# Recognition of a DUF718 domain-containing protein by a minibinder

The target is a DUF718 domain-containing protein from an unclassified Synechococcus.

Target sequence: MAAGFMNCVRARLKQAELWEEYLAQMAAWERPAGLVSMHIARTSERDLCFVGLWDSEDAIAAARPQMIALLDQQRPMLDELSVDLGCTDPVSGPLLLSD

Starting binder sequence: MTDEERKAILRRAVRALTQAADVGALDPDEDVELFEAAIEIVAEVPESDPEAREFRRRLRRIRRLMRARFGYRR

Predicted complex (target, then binder):
């Protein structure tokens, strides 16, 4: 089933030693219906990039409570990125090309 | 409606919008409607109120994200 929507969330761990705990929580997370795949990159010592590929925009909208609960669980591990951004820097949109 | 009642409504609306925004899941119909209602309500609370200033700051973030995501024009 091809994905139709993507969200990308940048965040920063308070300490590099927290990577193991962060990834353990992601591995244990019960994936919402409609999440086709997820990908997590370490983009610096403490910076992460989460990418979710979703069936559709409706699918990610339906998963909002599950995603919010996960973020709330992870918030103590995360730095504030800036006064204006808070703990996450998200982008999202329709998936226009997938090879 | 009193200012305290307005702020109670704003706390719920701004929280819901912020939660959806934090995970990149703002909705172009439901969240725009909620955002526009919140903007109308916050305009009636004095600008000197520190909680109202925080609501305005968070709503500015929401507007920026809506503009980037689906071209919101207000």

All structures and effects on binding described here are computed predictions, not laboratory measurements.

## The binder loop and the helices around it

A25I+I62V: binding is predicted to improve over the starting design. In the loop after the binder's first helix, A25 rests against target I60 and R64, with a backbone hydrogen bond to the latter. Isoleucine keeps these contacts and also reaches target A61. Binder position 62, in the third helix, makes no lasting contact as either residue. Fuller nonpolar coverage of the target helix is a plausible explanation, although the substitutions are not tested separately and several hydrogen bonds shift elsewhere. This variant becomes the reference, the best design so far, on which further substitutions are made and judged.

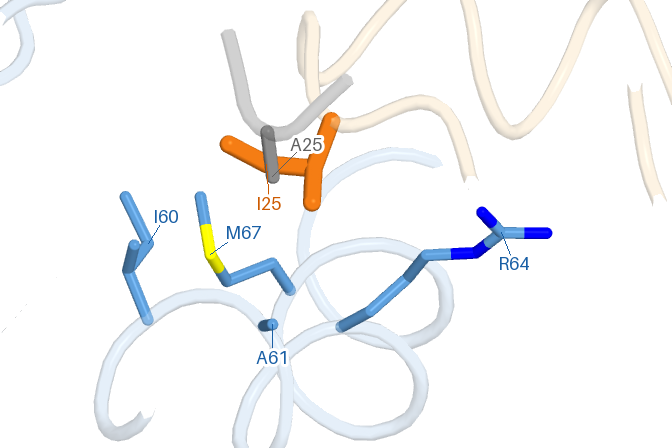
A25I beside target I60, A61, R64 and M67, with the old side chain in gray, the new one in orange and target residues in blue. These views use one predicted model apiece and draw its polar contacts as dashes; a bond that most other predictions lack is treated as absent in the text.

One would expect the L26M+R61Q variant to bind more weakly than the reference. Binder L26 only grazes target R64, whereas binder R61 lies against target L85 and hydrogen-bonds to the backbone of L85 and T88. The variant cannot be placed reliably, so its contacts are unknown. A shorter, neutral glutamine may be a poor replacement for a cation that reaches backbone carbonyls.

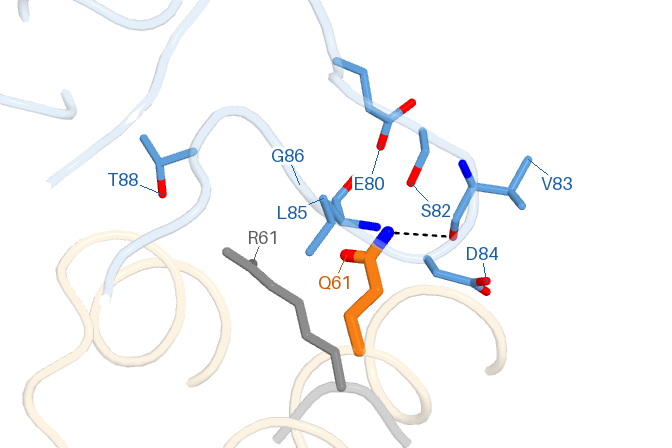
R61Q near target V83, D84, L85 and T88.

The predicted effect of A20Y+R64E on binding is detrimental. On the first helix, tyrosine settles against target R64 and I68, which alanine scarcely reaches. On the third helix, the binder's own R64 gives up a hydrogen bond to the backbone of target D84, and glutamate finds no steady partner. Contacts with target L71, D72 and V83 also disappear. A negative charge near the acidic D84 could be responsible, as could a ring that disturbs the seating of the first helix.

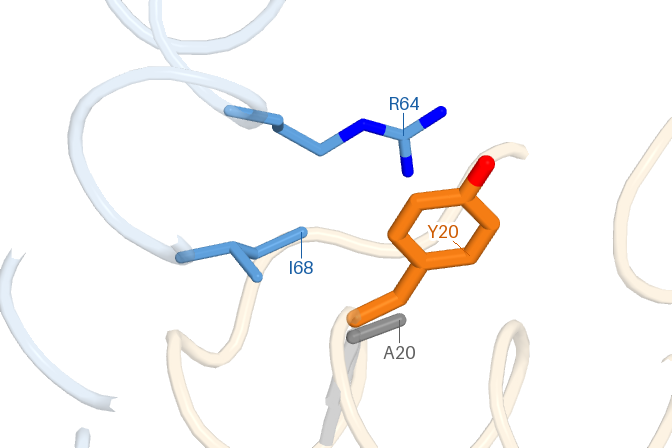
A20Y with target R64 and I68.

Modeling suggests that, upon D22W+R57Y, the binder loses a great deal of affinity. In the reference, binder D22 forms a salt bridge with target R75, touches L71 and makes a backbone hydrogen bond to T88, while binder R57 engages target V83. No dependable arrangement emerges for the variant. Tryptophan cannot form the salt bridge and needs much more room, which makes it a likely contributor.

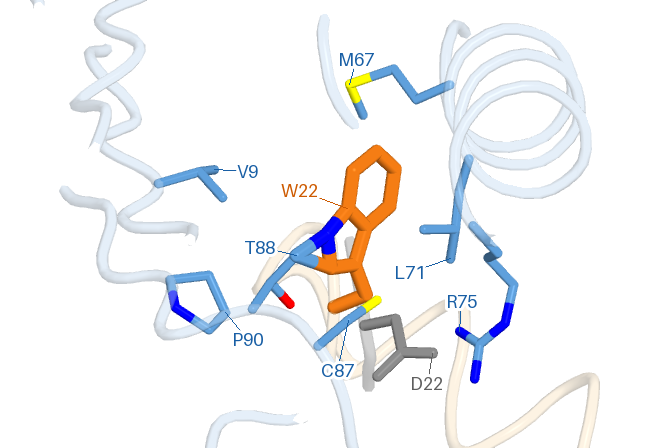
D22W among target M67, L71, R75 and T88.

With L26I+R69K, the modeled complex seems about as tightly bound as before. Binder position 26 stays at the fringe of target R64. Lysine at binder position 69 preserves arginine's hydrogen bond to target S92 and adds one to that residue's backbone. Both substitutions conserve the chemistry of their sites, which may explain why so little changes. Neither is carried forward.

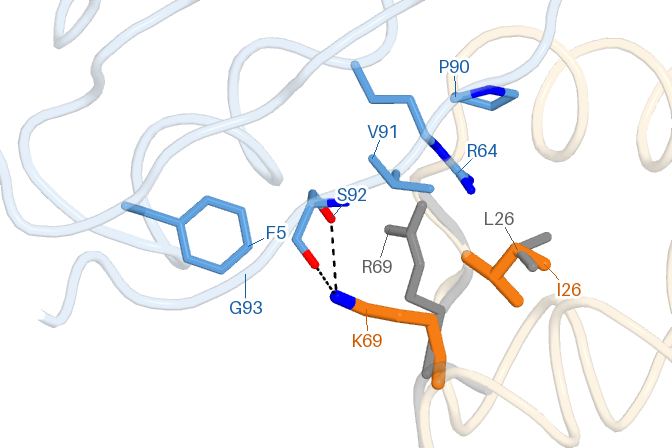
R69K and L26I with target F5, R64, S92 and G93.

The predicted grip of the D22E+D31V variant on the target loosens sharply. Both original aspartates form salt bridges, binder D22 with target R75 and binder D31, on the second helix, with target R64. Valine removes one charge, and glutamate extends the other by a methylene group. Without a trustworthy structure for the variant, the cost of lost charge cannot be separated from that of altered reach.

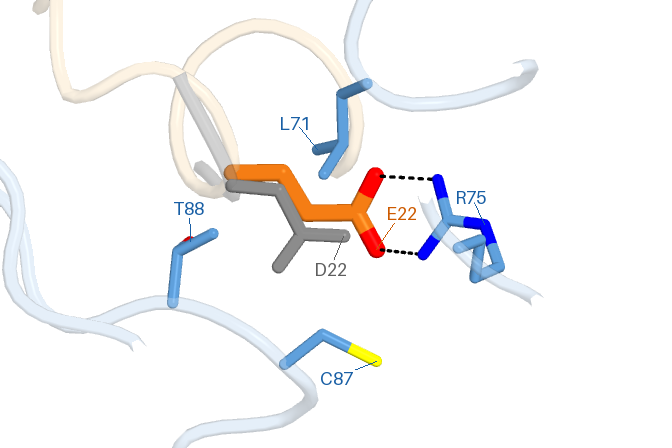
D22E beside target L71, R75, C87 and T88.

## Target residues 84 to 92 and the helix around target R64

Q19S+R61K: binding is predicted to improve greatly over the reference. Binder S19 still touches target I68 but lacks glutamine's hydrogen bond to D72. Binder K61 makes the same kinds of contact as arginine, lying along target L85 and hydrogen-bonding to T88 and the backbone of both residues. The gains appear elsewhere: binder R60 pairs with target D84, binder L65 meets target P90, and binder R69 regains target F5, although binder R64 releases the D84 backbone. Smaller side chains may let the helices seat more closely, but neither substitution can take sole credit. Both enter the new reference.

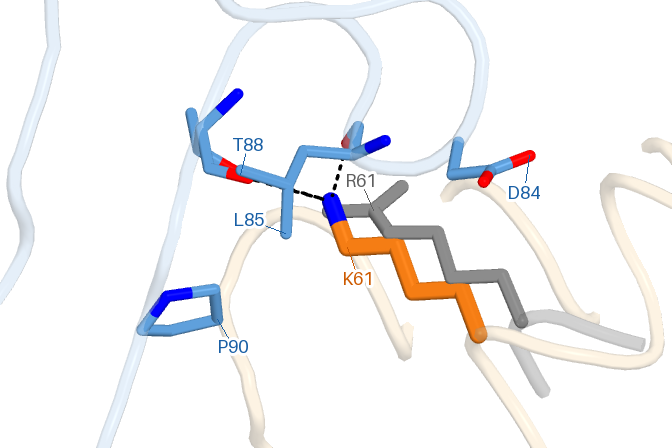
R61K with target D84, L85, T88 and P90.

One would expect the I25L+R64E variant to bind far more weakly than this reference. Leucine keeps the contacts of binder I25 with target I60, R64 and M67. Glutamate loses only a marginal contact with target L85, and binder R69 loses its bond to the backbone of target S92. These small changes do not account for so large a drop. Repulsion from target D84 is one possibility, since both variants containing R64E fare poorly.

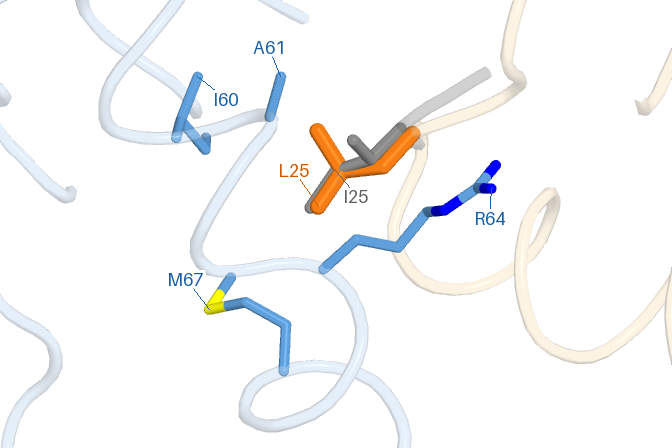
I25L against target I60, A61, R64 and M67.

The computed effect of I25H+L65Y on binding is strongly detrimental. Histidine gains a hydrogen bond to target E57 and contact with A61, but loses isoleucine's contact with M67. Tyrosine exchanges leucine's packing against target P90 for a hydrogen bond to S92, and binder residues 22 to 24 gain hydrogen bonds too. Polar groups must shed water to form such bonds, so these may not repay the loss of nonpolar packing.

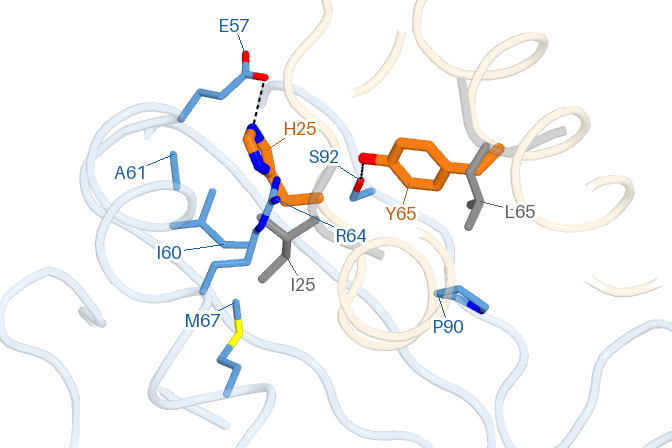
I25H and L65Y with target E57, I60, M67, P90 and S92.

Modeling suggests that the binder loses affinity upon K61R+L65R. Arginine at binder position 61 still touches target L85, but the hydrogen bonds to the L85 and T88 backbone pass to binder R65, which retains leucine's contact with target P90. Target D84 switches its salt bridge from binder R60 to binder R64, and contacts with target L71 and V83 lapse. The pattern suggests that the third helix serves the same target groups from a less favorable position.

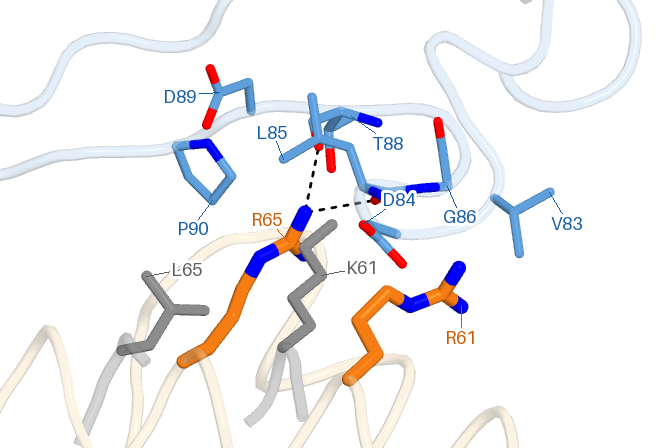
K61R and L65R near target D84, L85, T88 and P90.

With K61Y+R64V, the predicted complex seems much more loosely bound, and its geometry is uncertain. Binder R64 only brushes target L85 in the reference, whereas binder K61 donates hydrogen bonds to the backbone of that target loop. Replacing this flexible cation with a rigid, neutral ring is the likelier source of the loss.

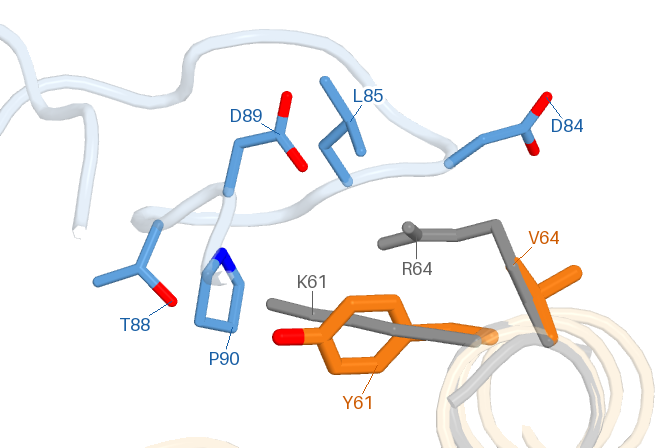
K61Y and R64V, laid onto the earlier design's pose, with target D84, L85, T88 and P90.

## The tip of the binder's first helix

The modeled grip of the V23L+D27N variant loosens considerably. Leucine contacts the same target M67, I68 and L71 as valine and adds a backbone hydrogen bond to N7. Binder position 27 remains in glancing contact with target R64. Farther away, the third helix loses its salt bridge to target D84 and a bond to the S92 backbone. The local contacts offer no clear explanation, though the longer leucine might tilt the binder.

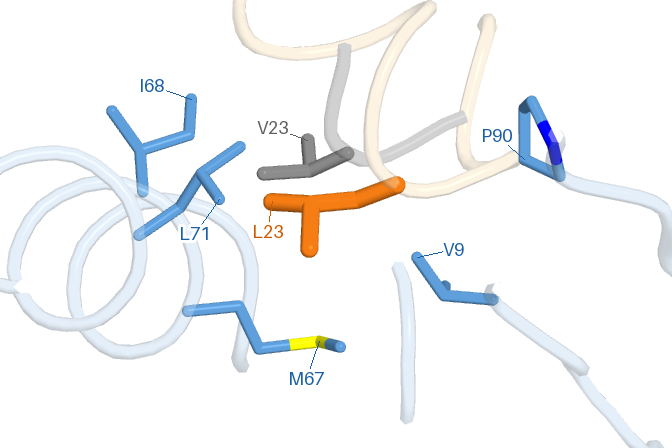
V23L among target V9, M67, I68, L71 and P90.

V23S+G24Y: binding is predicted to deteriorate severely, with no well-defined placement of the binder. Serine puts a small polar group where binder V23 covers the nonpolar target M67, I68 and L71. Tyrosine adds bulk where binder G24 passes close to target P90 and S92, and it also restricts the backbone at the start of the loop. Either change could disrupt the fit.

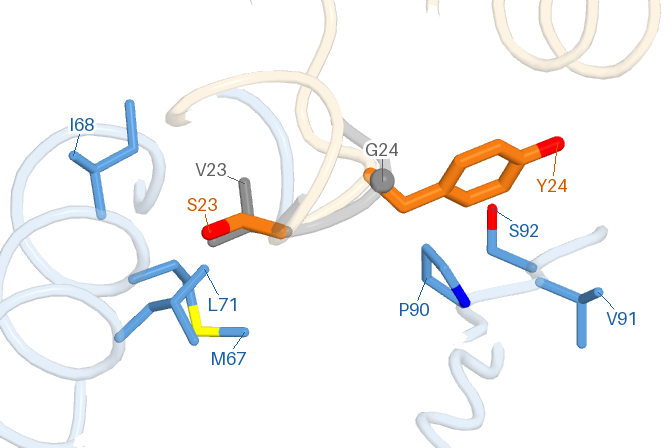
V23S and G24Y with target M67, I68, L71, P90 and S92.

One would expect the D22N+I25L variant to bind much more weakly than the reference. Its contacts cannot be assigned with confidence. Asparagine is close to aspartate in size but lacks the charge that pairs with target R75, which suggests that the charge matters. However, leucine changes the branching of the side chain facing target I60, R64 and M67, and I25L also appears in an earlier large predicted loss.

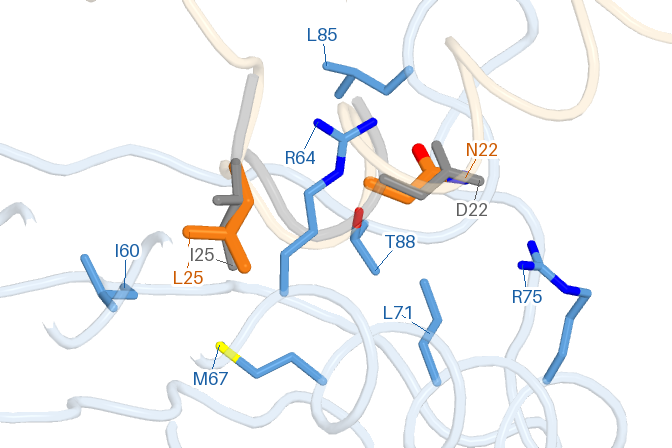
D22N and I25L with target I60, R64, M67, L71 and R75.

The predicted effect of D22L+V23W is highly detrimental, and again no reliable bound structure results. Leucine cannot replace the salt bridge from binder D22 to target R75. Tryptophan is hydrophobic, like binder V23, but may be too large for the space beside target M67, I68 and L71.

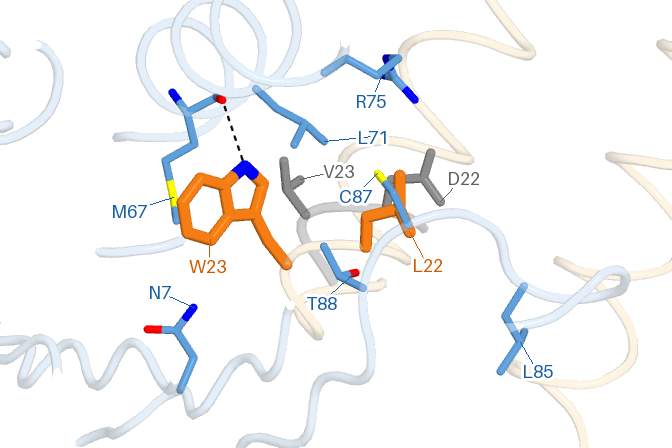
V23W and D22L near target N7, M67, L71, R75 and T88.

## The loop's edge beside target A61 and R64

Modeling suggests that, upon L26M+D27Y, the binder gains affinity. Methionine, like leucine, only skims target R64. Tyrosine turns a similarly marginal position into a contact site, lying against target A61 and R64 and hydrogen-bonding to the A61 backbone. Binder A20 also meets target R64, while binder L65 leaves target P90. An aromatic ring suits the flank of an arginine, so the contacts point to tyrosine, though it is not tested alone. Both substitutions join the reference.

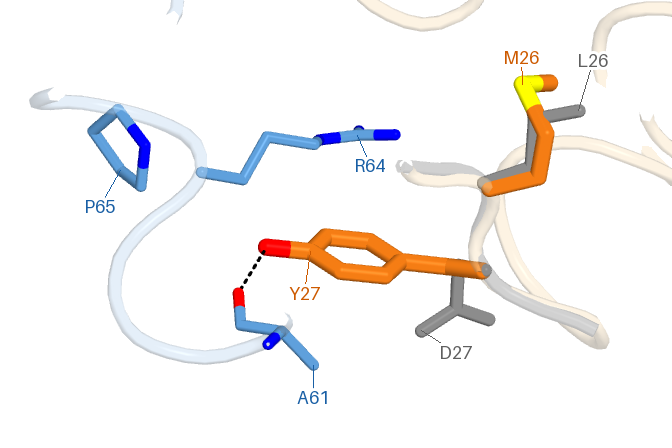
D27Y and L26M beside target A61, R64 and P65.

With M26F+Y27D, the computed complex seems far more loosely bound. Phenylalanine at binder position 26 gains no contact, and the return to aspartate removes tyrosine's packing and its bond to target A61. Binder A20 withdraws from target R64. A new salt bridge from binder R57 to target E80 and renewed contact with target P90 do not compensate. This supports a role for Y27, although phenylalanine may impose its own cost on the loop.

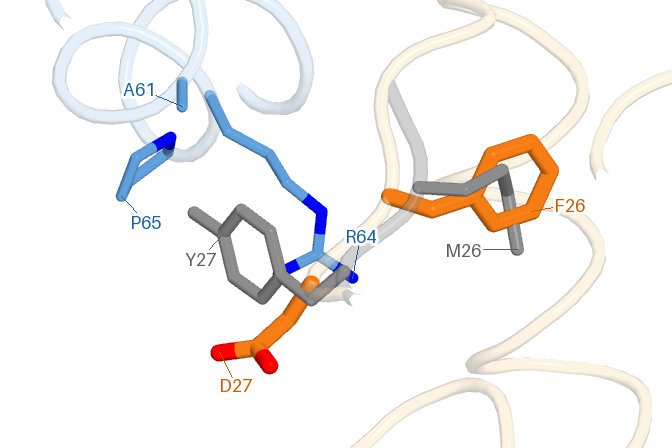
Y27D and M26F beside target A61, R64 and P65.

## The interface as a whole

The best design carries Q19S+A25I+L26M+D27Y+R61K+I62V. It is predicted to bind far better than the starting design, and its interface is modeled with confidence.

Final binder sequence: MTDEERKAILRRAVRALTSAADVGIMYPDEDVELFEAAIEIVAEVPESDPEAREFRRRLRKVRRLMRARFGYRR

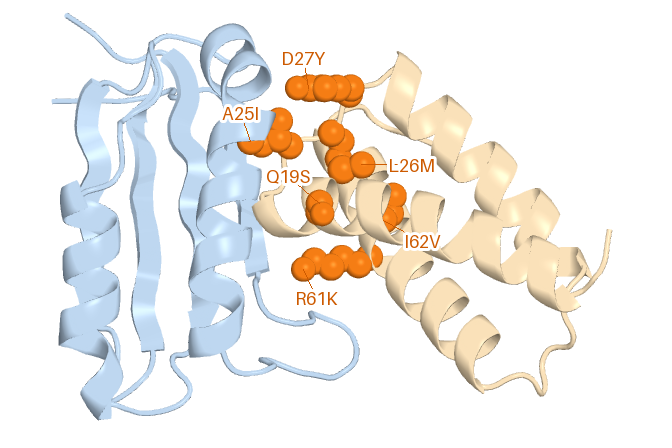
The whole final complex, with the target in pale blue, the binder in pale orange and side chains that differ from the start as orange spheres.

The predictions favor a binder that covers the target's helical face with closely fitted side chains. At the tip of the first helix, this means aspartate at binder position 22 to pair with target R75, and a compact valine at 23 against target M67, I68 and L71. In the loop, it means isoleucine at 25 and tyrosine at 27 around target R64, whose charge is met by binder D31. A small serine at binder position 19 is enough to touch target I68.

Along the third helix, the predictions favor flexible, positively charged hydrogen-bond donors: lysine at binder position 61 for the backbone of target L85 and T88, and arginine or lysine at 69 for target S92. They disfavor variants that replace binder D22, enlarge V23 or make it polar, put leucine or histidine at 25, neutralize position 61, or place an acid at 64 near target D84. Because the substitutions come in pairs, these preferences for individual positions remain inferences. Extra hydrogen bonds or bulk alone do not ensure tighter predicted binding, and the favored designs add contacts while keeping the nonpolar packing and salt bridges on the target's helical face intact.